# A nanobody against a DUF3008 domain-containing protein

The surface this nanobody covered had three parts: an arginine-rich helix with a nonpolar patch, a loop carrying several hydrophobic side chains, and a helix near the C-terminus. The target was a DUF3008 domain-containing protein from the FCB group, possibly just one domain of it. Nothing was tested at the bench; the structures and all effects on binding were computed.

Target sequence: MPEKTPEKPMTLAERKAKEREERTKLIRKAGKGDKKALKVLSGPPYHMKVFTPEEREEYMKQQAEQS

Starting nanobody: QVQLVESGGGLVQAGDSLRLSCAASGRTSSIFAMAWFRQAPGKEREFVAAIILSYLILYYADSVRGRFTISKDNAKNTVNLRMNSLKSEDTAIYYCAALRPHSPFTFIEAEEYDYWGQGTQVTVSS

The predicted pose of the binder on its target:
């Protein structure tokens, strides 16, 4: 009869590292203009505000003037 | 080797608006993201908002979403925080922080940030 091995719970540090890695991959893809990555970041659980490359260009033009 | 200087803090009444600015100088090309954190007396520093500069990806704490807007001024190496509908619980010292591209990131953890300003006080009276 095989002995059961207790499952090791993921530590806080391991969860944070996995979350950072996943988030970093999505953000790099979004930085290159990947529309699927932008859409994922804008929805749950991230709820980020994102811009396409075209929108980023428009934003930068409008922000060139001082307030 | 990046210096951050916050400005724009002050005393306002509940419901007012206020605009904070964070000017970055030095080796600013090494900055991947900038963020605002705040600390009220007796509390831990908490995340407010972040911007990934090149990508224009913006992220907000739930407590400020819809009321605060983070933005950047392209020509000035400056990041702004427009704070609308201020409440007494927004009273805190507000800190600007900057993150280099080598760090793993969630944006919400103060330990991720490499550079910090000295802070600017925001006080919201009722």
């Amino acid at each position: 009869m095989p002995e059961k091995t207790p499952e090791k719970p993921m530590t806080l540090a391991e969860r944070k590292a996995k979350e950072r890695e996943e988030r970093t991959k999505l953000i790099r893809k979004a930085g290159k203009g990947d529309k699927k990555a932008l859409k994922v970041l804008s929805g749950p659980p991230y709820h980020m505000k994102v811009f396409t490359p075209e929108e980023r260009e428009e934003y930068m033009k409008q922000q060139a003037e001082q307030s | 080797q990046v210096q951050l200087v916050e400005s724009g803090g002050g005393l306002v009444q509940a419901g007012d608006s206020l605009r904070l600015s964070c000017a970055a100088s030095g080796r600013t090309s090494s900055i991947f993201a900038m963020a605002w954190f705040r600390q009220a007396p007796g509390k831990e520093r908490e995340f407010v908002a972040a911007i990934i500069l090149s990508y224009l990806i913006l992220y907000y704490a739930d407590s400020v979403r819809g009321r605060f807007t983070i933005s950047k001024d392209n020509a000035k190496n400056t990041v702004n925080l427009r704070m609308n509908s201020l409440k007494s619980e927004d009273t805190a010292i507000y800190y600007c922080a900057a993150l280099r591209p080598h760090s793993p990131f969630t944006f919400i953890e103060a330990e991720e940030y490499d550079y910090w300003g000295q802070g600017t006080q925001v006080t919201v009276s009722s």

Numbering runs sequentially along each chain, not by an antibody scheme. At the start, the binder's CDR3 lay along the arginine-rich helix, with E109 and E112 forming salt bridges to target R20, and F105 resting on target T24 and I27. CDR2 reached all three parts, touching target I27 and G31, the loop from M48 to F51, and R56, Y59 and M60 in the later helix. Framework residue K72 also met that helix.

A script chose the swaps. Each mutant was built on the current lead, the best design up to that point, and compared with it.

## CDR3 and the arginine-rich helix

The first mutant combined H102K, T106G and I108L, and its predicted affinity was much lower. Binder T106 had leaned on target R20, which glycine hardly reached. Position 102 made no lasting contact as either residue, and L108 only grazed target R23. Although binder P104 gained a contact with target T24, glycine may have cost CDR3 both packing and stiffness. The three effects could not be separated.

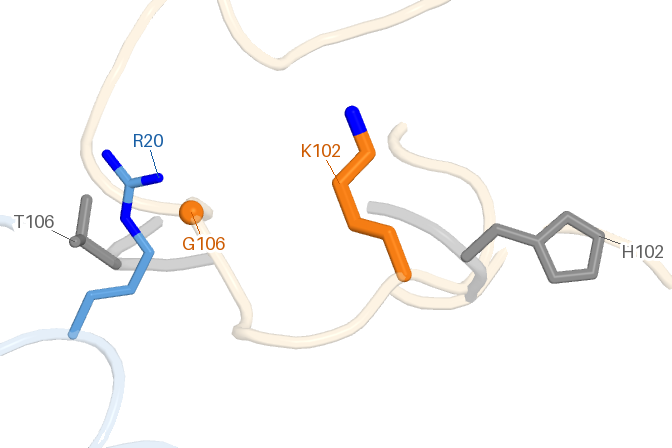
T106G and H102K near target R20, with the old binder laid onto the new pose; old side chains are gray, new ones orange and target residues blue. Throughout, dashed lines are the polar contacts of just the one model drawn; a bond that most other predictions lack is treated as absent in the text.

F32Y, T106D and E112D together were predicted to impair binding severely. The model could not place this mutant reliably, so there were no new contacts to read. Binder F32, in CDR1, had not been a regular contact, whereas T106 and E112 had both engaged target R20. Aspartate would seem well suited to so basic a helix, and the old contacts did not explain the drop.

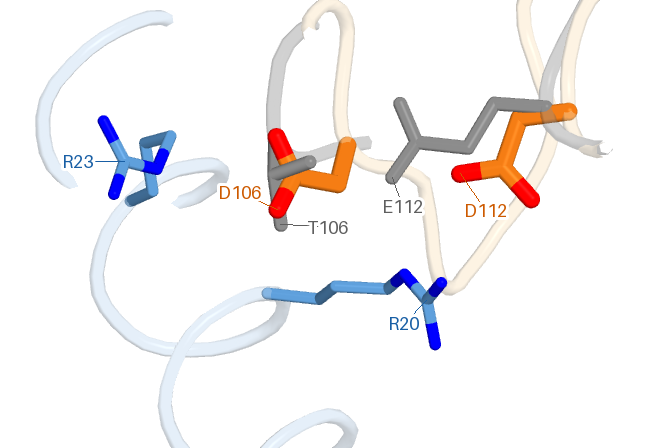
T106D and E112D beside target R20 and R23, with the mutant laid onto the earlier design's pose.

With Y55W, P104T and T106D, computed binding went up. Tryptophan kept the tyrosine's contacts with target I27 and G31 and its backbone hydrogen bond to target R56, while the larger ring also reached target R28. Proline had merely rested against target R20; threonine hydrogen-bonded to it through both backbone and side chain. D106 formed a salt bridge with target R23.

Elsewhere, the backbones of binder H102 and S103 gained hydrogen bonds to target R28, and binder E109 lost its bridge to R20. Better pairing with the arginines was a plausible reason for the gain, though no one swap could be credited. This mutant became the current lead, which also showed that D106 was acceptable in the right company.

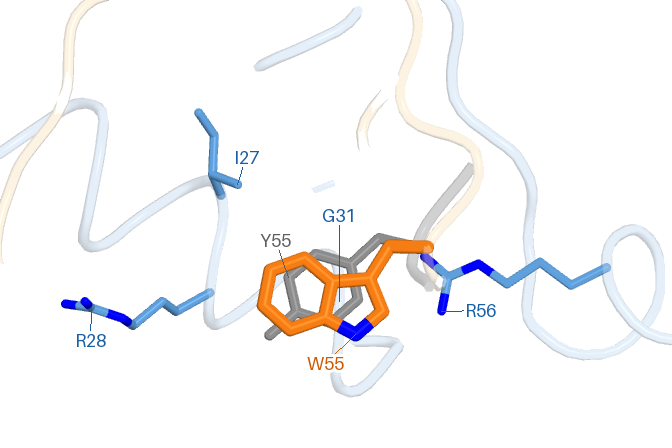
Y55W with target I27, R28, G31 and R56.

The single swap F105S sent computed binding sharply down. The phenylalanine had covered target T24 and I27, with its backbone hydrogen-bonded to T24, and the serine mutant found no trustworthy pose. Serine retains the backbone groups but offers almost no nonpolar surface, so the ring's fit on this patch was probably what mattered.

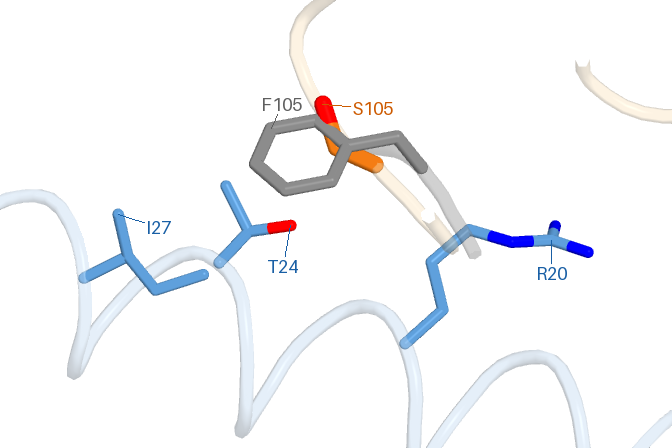
F105S with target R20, T24 and I27.

## CDR2, the target loop and the flanking helices

L58I, also made alone, was predicted to improve binding. Isoleucine kept the main-chain hydrogen bond and side-chain contact with target K49 but no longer touched target F51. Next door, binder I57 gained target A30, while binder N74 lost target M60. Beta-branched residues favor an extended backbone, so isoleucine may have steadied the strand-like pairing with the target loop. The swap joined the current lead.

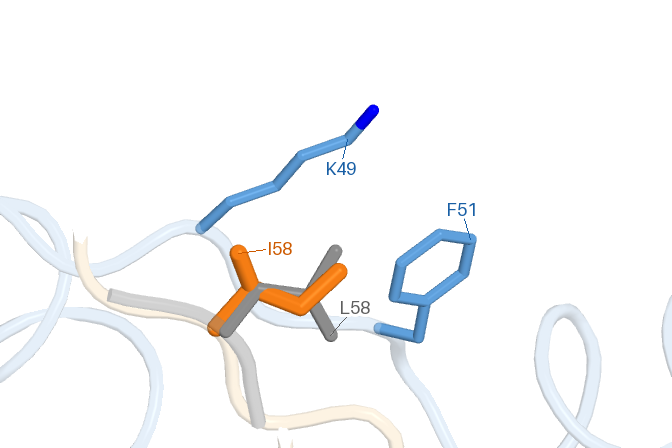
L58I with target K49 and F51.

A mutant carrying T104W, F105A and E112Q ranked far lower, and its position on the target was uncertain. Binder T104 had hydrogen-bonded to target R20 and nestled against E21 and T24, a spot where tryptophan might well be too bulky. Glutamine removed the charge behind the salt bridge from 112 to R20. Alanine took away the ring at 105, which, judging from F105S, could have been enough by itself.

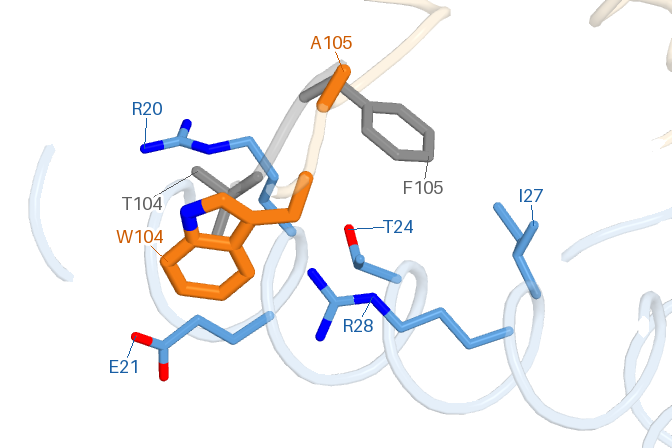
T104W and F105A with target R20, E21, T24, I27 and R28.

Predicted affinity was also far lower for L53A, I57T and I58N. Binder L53 had only brushed target M60, but I57 had sat against target A30 and M48, and I58 against target K49. No dependable complex emerged with the smaller or more polar replacements. The likeliest reading was that this stretch of CDR2 needed its hydrophobic side chains.

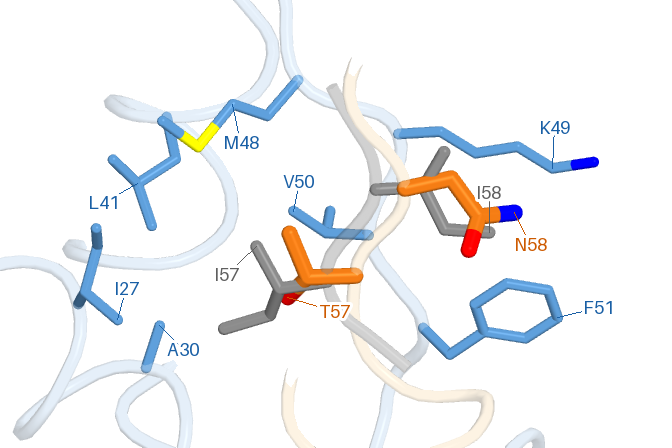
I57T and I58N near target I27, A30, L41 and M48 to F51, with the mutant laid onto the earlier design's pose.

Combining L56M, F105S and D106N was predicted to impair binding greatly, and left the docking unresolved. Binder L56 had fitted among target F51, R56 and Y59, and D106 had paired with target R23, a salt bridge that neutral asparagine cannot make. Since F105S had been so costly alone, the result said little about either of the other swaps.

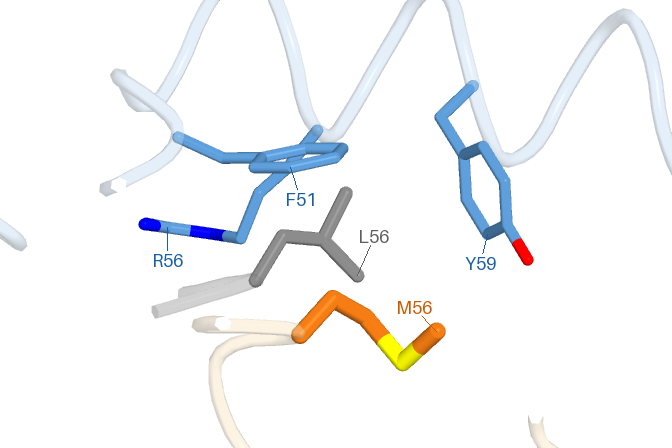
L56M with target F51, R56 and Y59.

S54T, L56I and I58L brought computed binding down steeply. Binder position 54 stayed at the fringe, near target R56. I56 kept the leucine's partners and added target M60, and L58 still paired with target K49. Binder N74 regained M60, but binder I57 lost target A30 and binder K72 no longer rested on target Y59. Undoing L58I probably contributed, although these modest shifts hardly accounted for so large a fall.

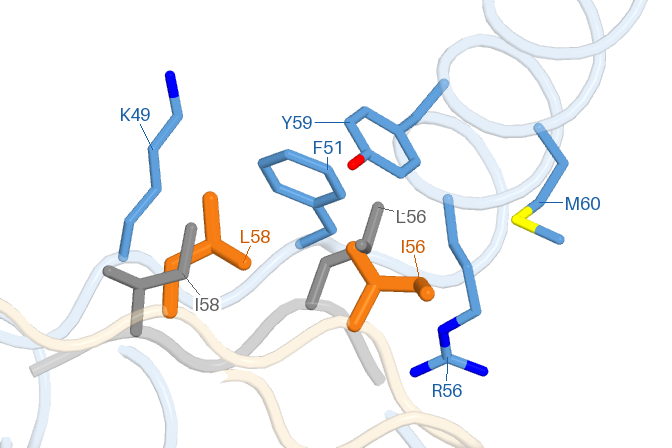
L56I and I58L with target K49, F51, R56, Y59 and M60.

The mutant with L56N, S103T and F105Y ranked much lower, with no orientation that could be trusted. Asparagine put a polar amide where leucine had met the rings of target F51 and Y59, and tyrosine added a hydroxyl to the ring that had covered target T24 and I27. Either could have been costly to bury. Binder S103 had bonded to target R28 through its backbone, which threonine could in principle still do.

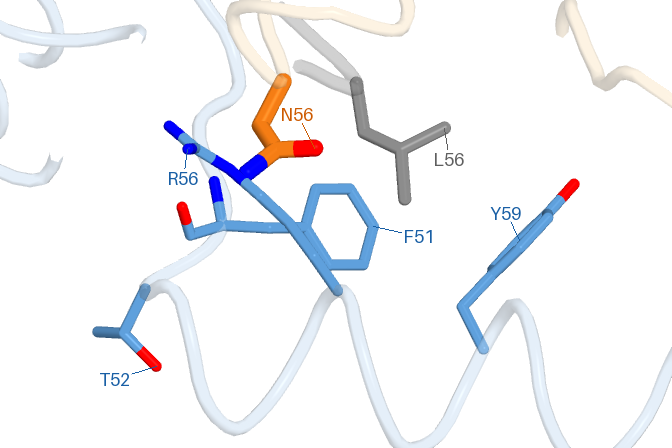
L56N near target F51, T52, R56 and Y59, with the mutant laid onto the earlier design's pose.

On its own, I57T made predicted affinity far lower. The isoleucine had spanned target A30 and M48, linking helix and loop, and without it the model did not settle on a complex. Threonine is also beta-branched, so the loss pointed to size and hydrophobicity. This swap could have sufficed to explain the earlier triple mutant that contained it.

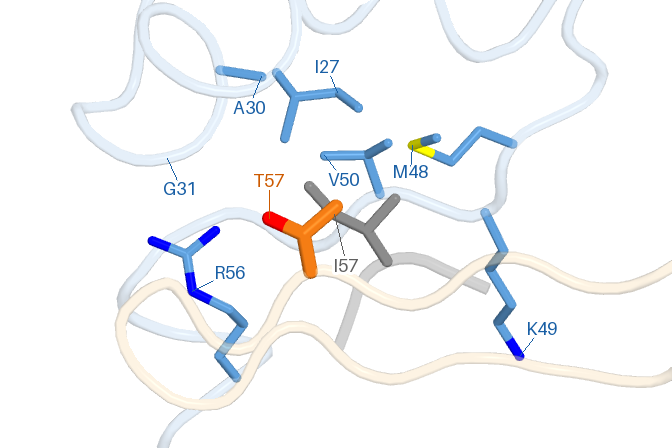
I57T with target I27, A30, G31, M48, K49, V50 and R56.

W55Y, I58L and T104D ranked lower as a set. Tyrosine gave up the tryptophan's contact with target R28. Leucine recovered target F51, but binder I57 again lost target A30, while binder I52 picked up target I27. D104 traded threonine's side-chain hydrogen bond for a salt bridge to target R20 and no longer touched target E21. That bridge evidently did not outweigh the two reversions, though its own effect remained unknown.

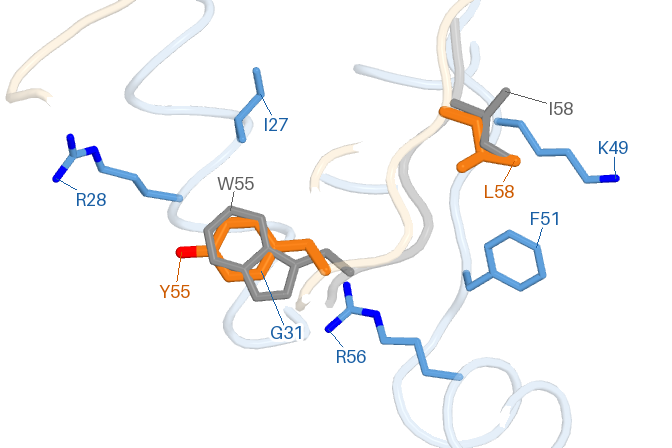
W55Y and I58L with target I27, R28, G31, K49, F51 and R56.

For L56K, I57L and I58E, computed binding dropped a long way and the binding mode was unclear. Lysine brought a positive charge to the site beside target R56 that leucine had filled, and L57 reshaped the side chain that had lain against target A30 and M48. Glutamate might have paired with target K49, but nothing suggested that this made up for charging a hydrophobic stretch.

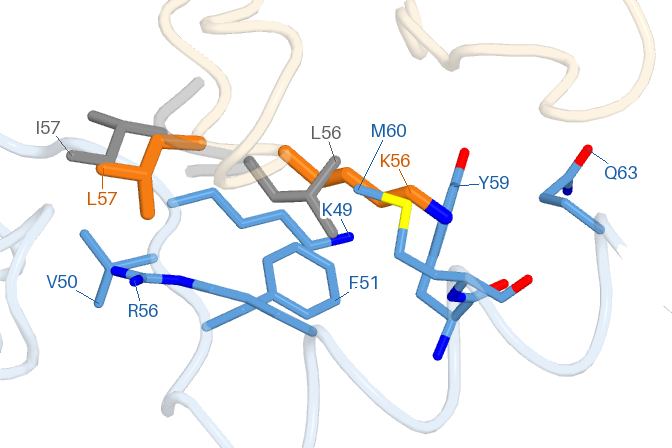
I57L and L56K near target K49 to F51, R56, Y59, M60 and Q63, with the mutant laid onto the earlier design's pose.

## CDR3 around the target's R20 and R28

H102K by itself left predicted affinity essentially unchanged, and the current lead stayed as it was. Both histidine and lysine bonded to target R28 through the backbone, which probably explained why the side chain made so little difference. It also made H102K a less likely cause of the first mutant's fall.

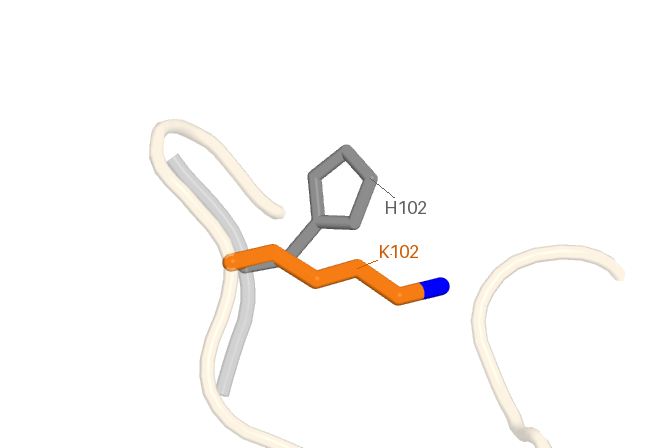
H102K, with no target residue close enough to be drawn.

R100L, H102K and E112D together were predicted to improve binding, and all three entered the current lead. Binder position 100 had no persistent target contact before or after. K102 kept the backbone bond to target R28, the shorter D112 kept the bridge to target R20, and binder T104 lost touch with target T24.

The contacts did not explain the gain. As H102K was neutral alone, the other swaps or the combination were presumably responsible; removing an arginine might have eased repulsion from the basic helix. With both T106D and E112D now accommodated, suspicion for the second mutant's drop shifted to F32Y, which was never tried alone.

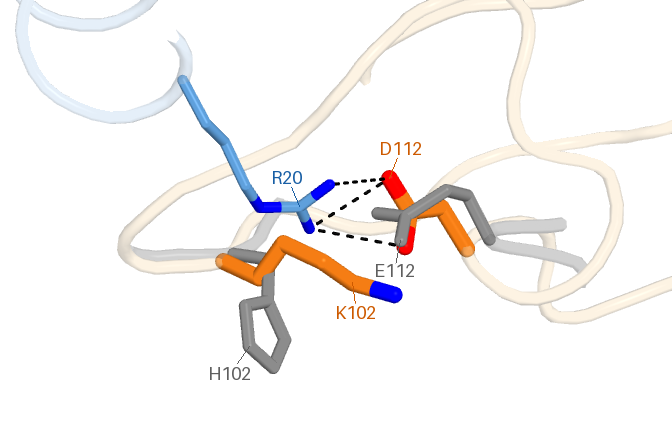
H102K and E112D with target R20.

Predicted affinity was much lower with S54T, L56K and T104V, and the model gave no credible placement. Valine resembles threonine in shape but lacks the hydroxyl that had bonded to target R20. Lysine again put charge among target F51, R56 and Y59, while binder S54 had been only a marginal contact. Either of the first two chemical changes could plausibly have done the damage.

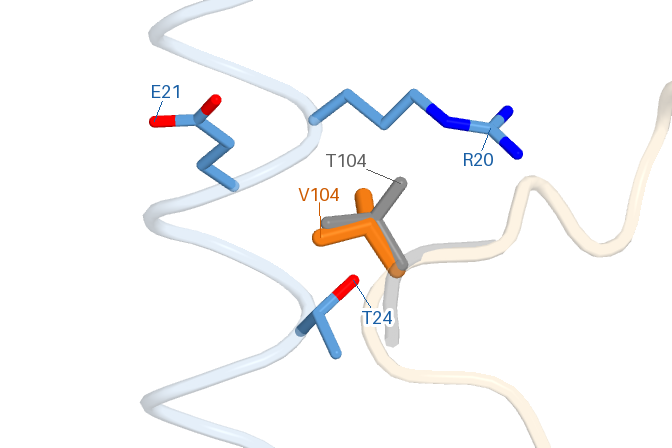
T104V near target R20, E21 and T24, with the mutant laid onto the earlier design's pose.

I58L, S103R and F105Y ranked far below the current lead. L58 held on to target K49, and R103 added a salt bridge to target E21 while keeping the backbone bond to R28. Y105 still engaged target T24 but lost I27, and binder F107 lost target M48. The new bridge apparently could not offset weaker nonpolar contact and the return to leucine at 58.

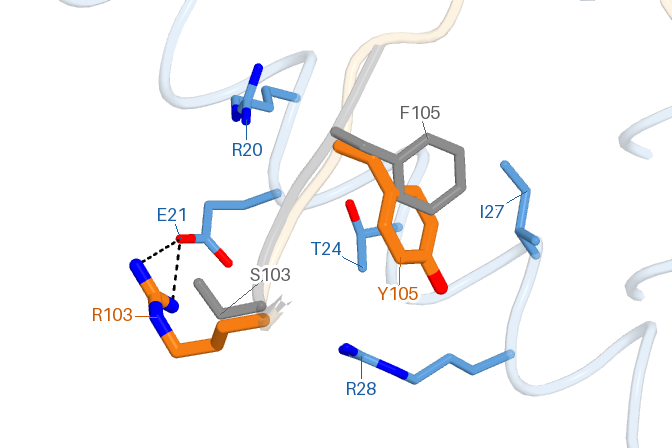
F105Y and S103R with target R20, E21, T24, I27 and R28.

## The interface as a whole

The best design carried Y55W, L58I, R100L, H102K, P104T, T106D and E112D. It ranked far above the starting nanobody, and its interface was predicted with confidence.

Final nanobody: QVQLVESGGGLVQAGDSLRLSCAASGRTSSIFAMAWFRQAPGKEREFVAAIILSWLIIYYADSVRGRFTISKDNAKNTVNLRMNSLKSEDTAIYYCAALLPKSTFDFIEAEDYDYWGQGTQVTVSS

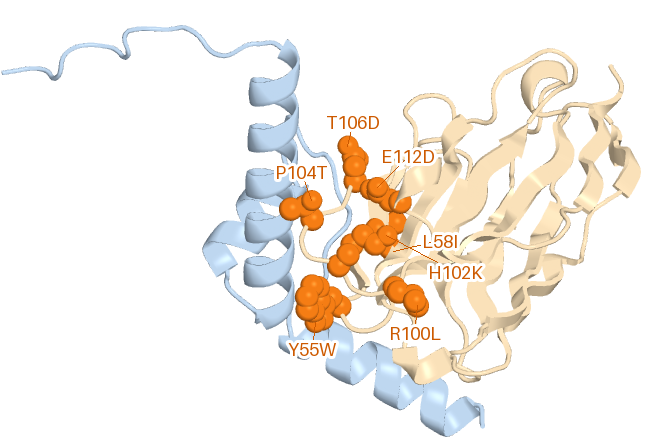
The whole final complex, with the target pale blue, the binder pale orange and side chains that differ from the start as orange spheres.

The predictions favored a hydrophobic center on the binder. Single swaps gave the firmest evidence: phenylalanine at 105 over target T24 and I27, isoleucine at 57 against target A30, M48 and V50, and isoleucine over leucine at 58, paired with target K49. Support for tryptophan at 55, across target I27, R28 and G31, and for leucine at 56, among target F51, R56 and Y59, came only from combined swaps.

Around that center, the favored designs met the target's arginines with oxygen atoms: threonine at 104 and an acid at 112 for R20, aspartate at 106 for R23, and the backbone of 102 and 103 for R28. Position 102 took histidine or lysine equally well. The framework added hydrogen bonds from R65 to target H47, and from K72 and N74 to the later helix, though these positions were never varied.

The predictions argued against small or polar residues at binder positions 57 and 105, and every mutant that altered L56 or put tyrosine at 105 ranked far lower. They also gave no support to trading nonpolar fit for an extra salt bridge.